Engineer: The target is a putative pre-16S rRNA nuclease from Alphaproteobacteria.

Target sequence: MPICKPEDLVELRGTGARILGLDLGSKTIGMAVSDASFIVATAVGTIRRRKFTIDVEELRYVVQDRNIGAFILGLPLNMDGTEGPRVQSTRDFATNLLGKIDLPLTFWDERMSTQAVERAMLEEDMTRKRRADRIDTLAATYILQAALDALPRS

Starting minibinder: MREEFIRELDRLIEKAARRGNRFARGYIEALRDELRAGRNPDLEIFLFDMRVAIRLFDRSAEKILRELERIIKKYQ

A model of the two together, with the target as the first chain:
């Protein structure tokens, strides 16, 4: 399936398929999953990146285990809206992913996700190390949740 | 024990639905679905994630979160 717009995912609502949200970092891939009604996003975990061919098989397991019917991949724009080298790496990853797991994929602007997640976490009693470990996973959750909230209601 | 936990989650899900709190309802349903699939999520991490998500997306779910915390304490 080609790259699509977020609103194209509405057709999957109610079919049992879920959406997998991905936050692509340099060393990790954060993952969140939607419910089947596309109301909430919850954390799945983090893949520690190795070779793409190994990483995609971990993603394939999640796709099968959670009945994933689409991907939402965070797009790491610069804060002024311009594209930096991370955006091209993200687009390259999406192309490679679709070559191996052919599902609808859309991008979601993630510029505000890390700041918002960090701010929300500051009120929690957790060590700085544990906050750092959670931020990648919760960033994926934020990206997916924001996209779900933007979908037309049926 | 696990079945009792799920029954308590179902009661809380119904409460969230009666209050029209779709976010809290869906979040607790996600926990129940994980348990029914045979997975064993870390409940402290789940609560932390839910608290962060409520702060970001739906602060009205705070009372229901506190009720979930009480249920989880029973089954730790």

Analyst: All structures and effects on binding here are computed, not measured.

Engineer: What does F57P, in the binder's third helix, do?

Analyst: It is predicted to weaken binding greatly. The phenylalanine rests against the target's Y142 and Q145, whereas proline makes no lasting contact. Losing the ring probably matters, and proline may also distort the helix end.

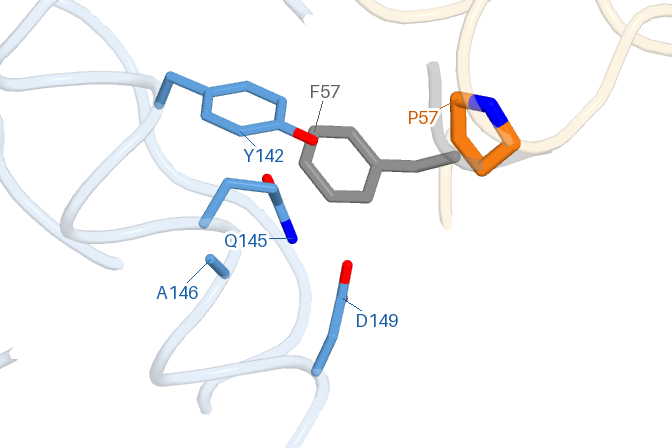
F57P near target Y142, Q145, A146 and D149, with the old side chain gray, the new one orange and target residues blue. In every panel, a dashed line is a polar contact in that particular model; the text counts only contacts that most of the models share.

Engineer: And R22L, in the second helix?

Analyst: A large predicted loss. Arginine lies against the target's I39 and R153, despite sharing the latter's charge. Leucine only grazes I39, so arginine's reach or polarity may be worth more than relief from repulsion.

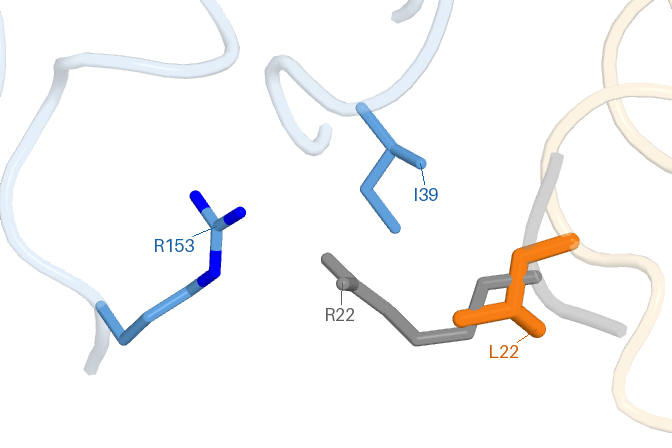
R22L beside target I39 and R153.

Engineer: How does A30Q fare, further along that helix?

Analyst: It is predicted to strengthen binding, and this variant becomes the incumbent. Alanine touches only the target's T42. Glutamine keeps that contact, reaches target D35 and V40, and hydrogen bonds to R18, T42 and the backbone of V33 and S34. Its amide can both donate and accept hydrogen bonds, which likely suits this polar patch.

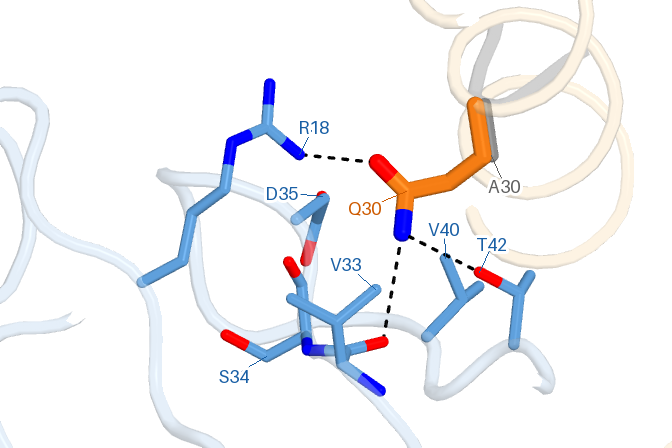
A30Q among target R18, V33, S34, D35, V40 and T42.

Engineer: With Q30 in place, what about I45T in the third helix?

Analyst: It is far inferior by the score. Both side chains touch the target's R134, so that contact alone doesn't explain it. Threonine offers less nonpolar surface, and binder R51 loses its salt bridge to target E124; either could contribute.

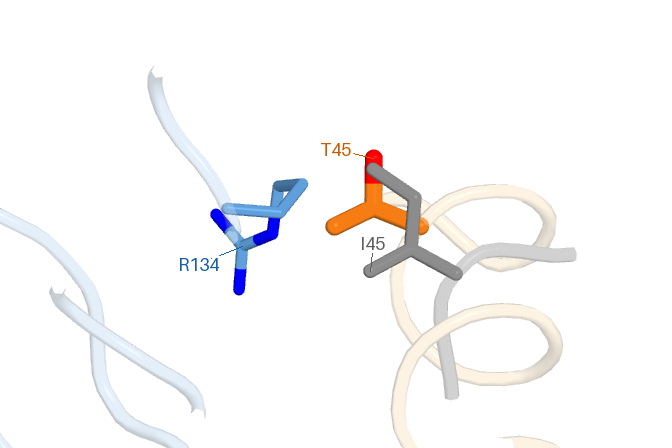
I45T next to target R134.

Engineer: What comes of F23H, in the second helix?

Analyst: Predicted binding weakens sharply. Phenylalanine sits against the target's V40, while histidine only brushes V40 and Q145. A smaller, more polar ring seems a poor partner for the valine.

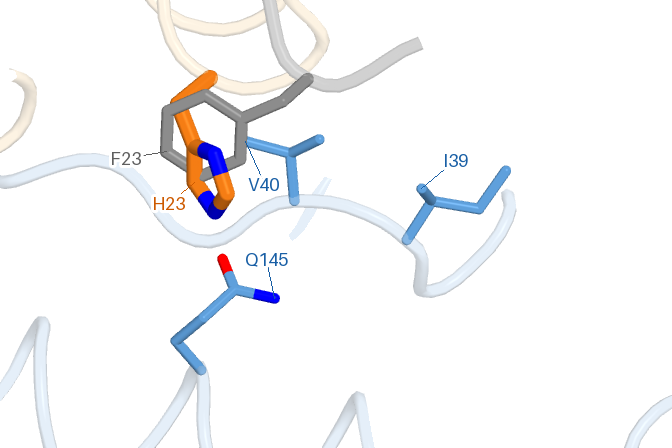
F23H with target I39, V40 and Q145.

Engineer: Suppose position 30 changes again, with Q30T?

Analyst: That is a predicted loss, so Q30 stays. Threonine touches the target's T42, as alanine did, but makes none of glutamine's hydrogen bonds to the target. Polarity apparently helps here only with enough length to reach the partners.

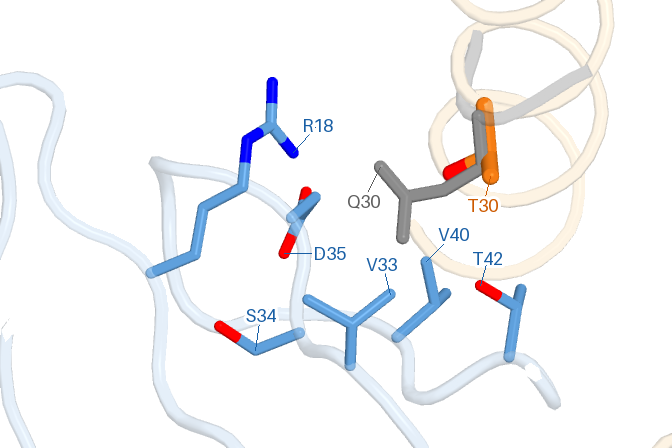
Q30T among target R18, V33, S34, D35, V40 and T42.

Engineer: What about R39M, in the loop between the second and third helices?

Analyst: The variant is far inferior to the incumbent by the score. Arginine forms a salt bridge with the target's D65 and leans on R66, while methionine holds neither. The charge pair plausibly anchors this loop, even with a like charge nearby.

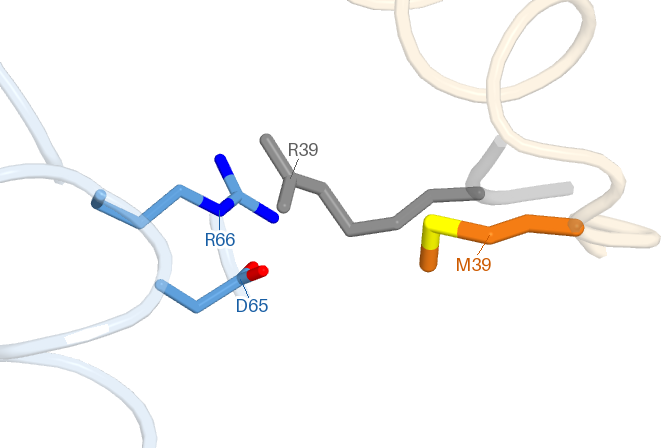
R39M beside target D65 and R66.

Engineer: And E34W, late in the second helix?

Analyst: It is expected to weaken binding substantially. Glutamate's salt bridge to the target's R66 gives way to a glancing touch from tryptophan, and binder Q30 loses its hydrogen bonds to target R18 and V33. Bulk appears to be no substitute for the negative charge.

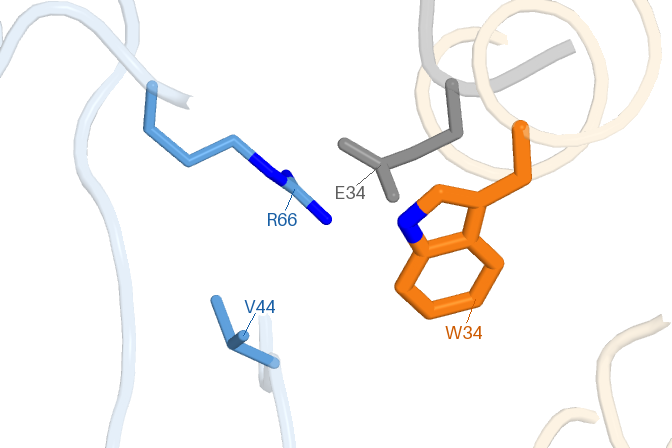
E34W near target V44 and R66.

Engineer: How does L56V do, in the third helix?

Analyst: It brings a large predicted loss. Leucine spans the target's A116, A120 and Y142, but the shorter valine reaches only Y142. That probably leaves nonpolar surface uncovered, and valine is also less suited to helices.

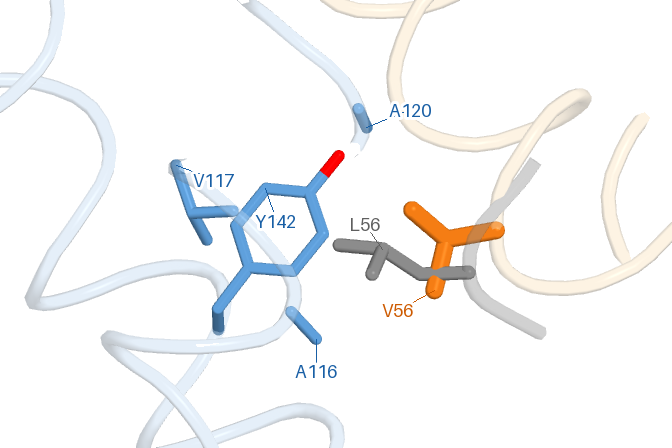
L56V facing target A116, V117, A120 and Y142.

Engineer: Next door, what does F57W do?

Analyst: By the score, it is far inferior. Tryptophan meets the target's Y142 and Q145 just as phenylalanine does, so the local contacts don't explain the drop. Binder Q30 loses hydrogen bonds to target R18 and V33, hinting that the larger ring shifts how the binder sits.

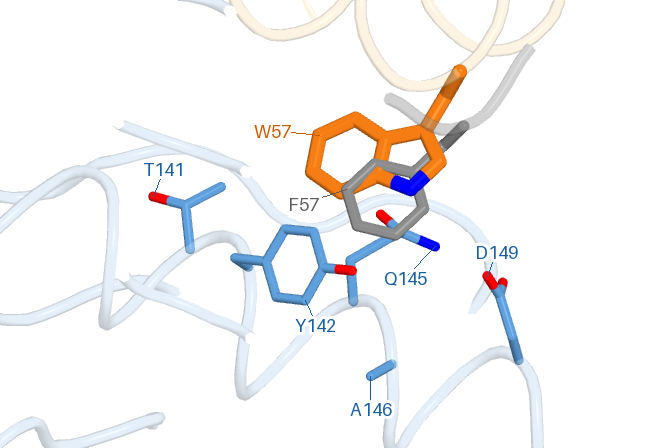
F57W with target T141, Y142, Q145, A146 and D149.

Engineer: What happens with L56P?

Analyst: Modelled binding is much weaker. Like valine, proline keeps the target's Y142 but gives up A116 and A120, which again suggests that leucine's reach matters. Proline also lacks the backbone NH that a helix uses for hydrogen bonding.

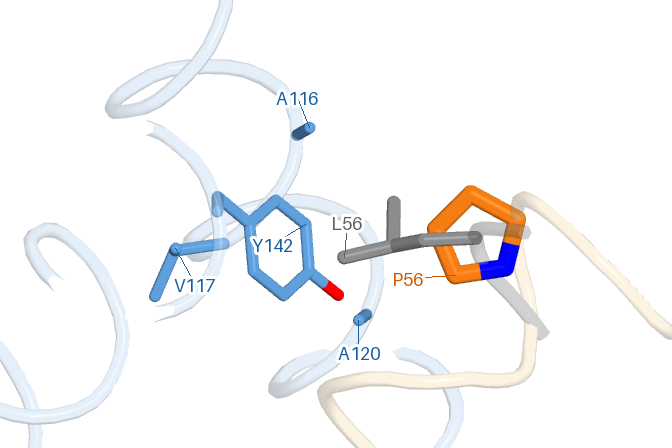
L56P facing target A116, V117, A120 and Y142.

Engineer: And R22I, back in the second helix?

Analyst: A heavy predicted loss. Isoleucine removes the like charge near the target's R153, but trades arginine's firm contact with I39 for faint ones with I39 and V40. As with leucine, a shorter nonpolar side chain seems unable to do arginine's job.

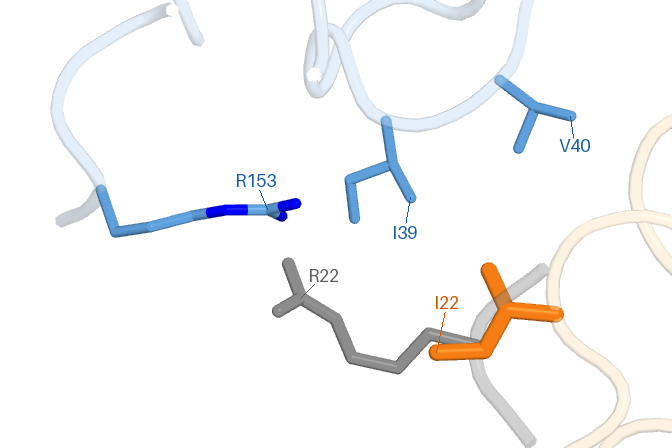
R22I near target I39, V40 and R153.

Engineer: What does R55M change, in the third helix?

Analyst: Predicted binding is about the same, and the incumbent keeps R55. Methionine loses the salt bridges to the target's E123 and E124 but lies along both residues and A120. Binder R59 now pairs with target E123, which may compensate.

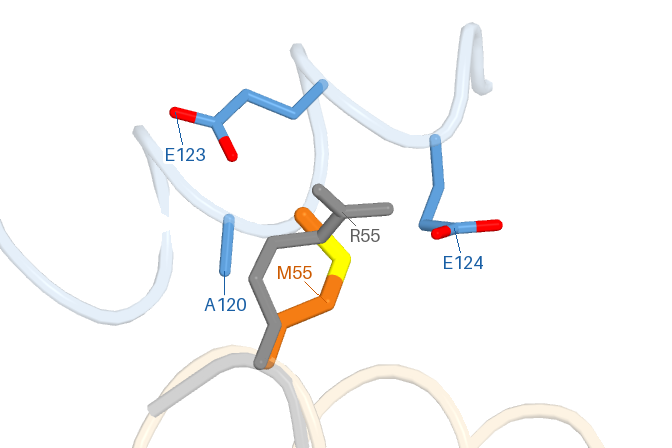
R55M alongside target A120, E123 and E124.

Engineer: How about F48M, earlier in that helix?

Analyst: It is a predicted gain, and M48 joins Q30 in the incumbent. Phenylalanine touches the target's M121, E124, M126 and L138, while methionine keeps only M126, so the contacts don't readily explain the result. A flexible side chain might let the helix settle more comfortably, but that is conjecture.

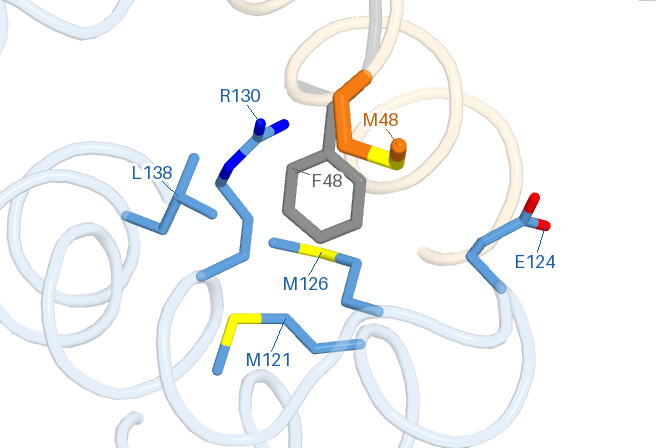
F48M among target M121, E124, M126, R130 and L138.

Engineer: On that incumbent, what does G26A do in the second helix?

Analyst: It is predicted to weaken binding. Alanine presses against the target's V40, which glycine only skims, but binder Q30 loses its hydrogen bonds to target R18 and V33. The added methyl may nudge the helix out of place, and new bonds to the backbone of target A43 apparently don't make up for it.

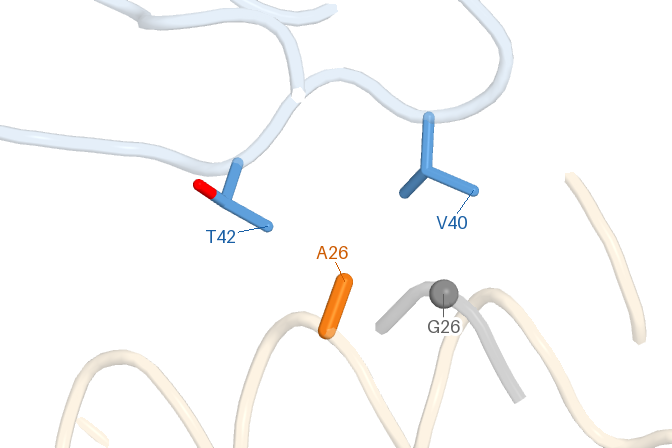
G26A beside target V40 and T42.

Engineer: And D58E, in the loop after the third helix?

Analyst: That variant is inferior by the score. Neither side chain has a stable contact with the target, so the cause is unclear. Binder D33 loses its salt bridge to target R18, which could reflect an indirect effect.

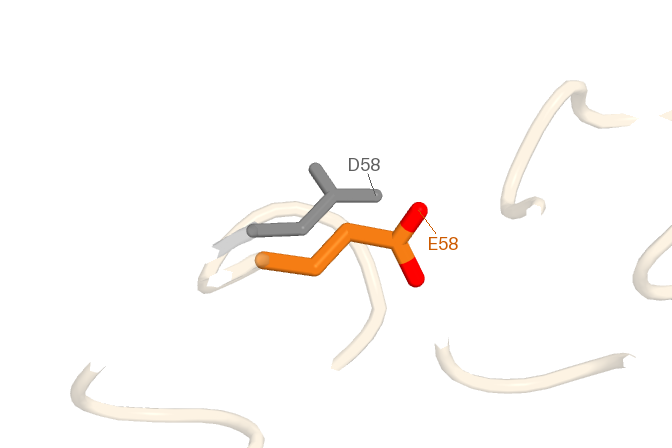
D58E, with no target residue close enough to be drawn.

Engineer: Which design is best overall?

Analyst: The one carrying A30Q and F48M. It is far superior to the start by the score, and its interface is predicted with confidence.

Final sequence: MREEFIRELDRLIEKAARRGNRFARGYIEQLRDELRAGRNPDLEIFLMDMRVAIRLFDRSAEKILRELERIIKKYQ

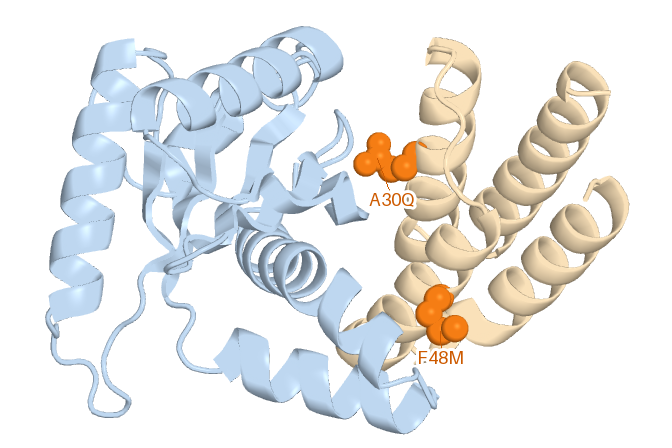
The whole final complex, with the target pale blue, the binder pale orange and the side chains changed by A30Q and F48M as orange spheres.

Engineer: So what does this target want from a binder?

Analyst: Along the binder's second helix, the predictions favor a long hydrogen-bonding side chain at position 30, where glutamine reaches the target's R18, T42 and V33 backbone. Around it they favor arginine at 22 against target I39, phenylalanine at 23 against target V40, and glycine at 26. They also favor complementary charges, with binder E34 facing target R66 and the binder's loop residue R39 facing target D65.

On the third helix, they favor nonpolar side chains of particular sizes: isoleucine at 45 by target R134, methionine at 48 by target M126, leucine at 56 across target A116, A120 and Y142, and phenylalanine at 57 against target Y142 and Q145. Position 55 accepts arginine or methionine.

They disfavor proline at 56 or 57, shorter side chains at 22, 30 or 56, more polar ones at 23 or 45, uncharged replacements at 34 or 39, and extra bulk at 26, 57 or 58. Several of these preferences rest on a single substitution, and a residue that touches more of the target does not always improve predicted binding.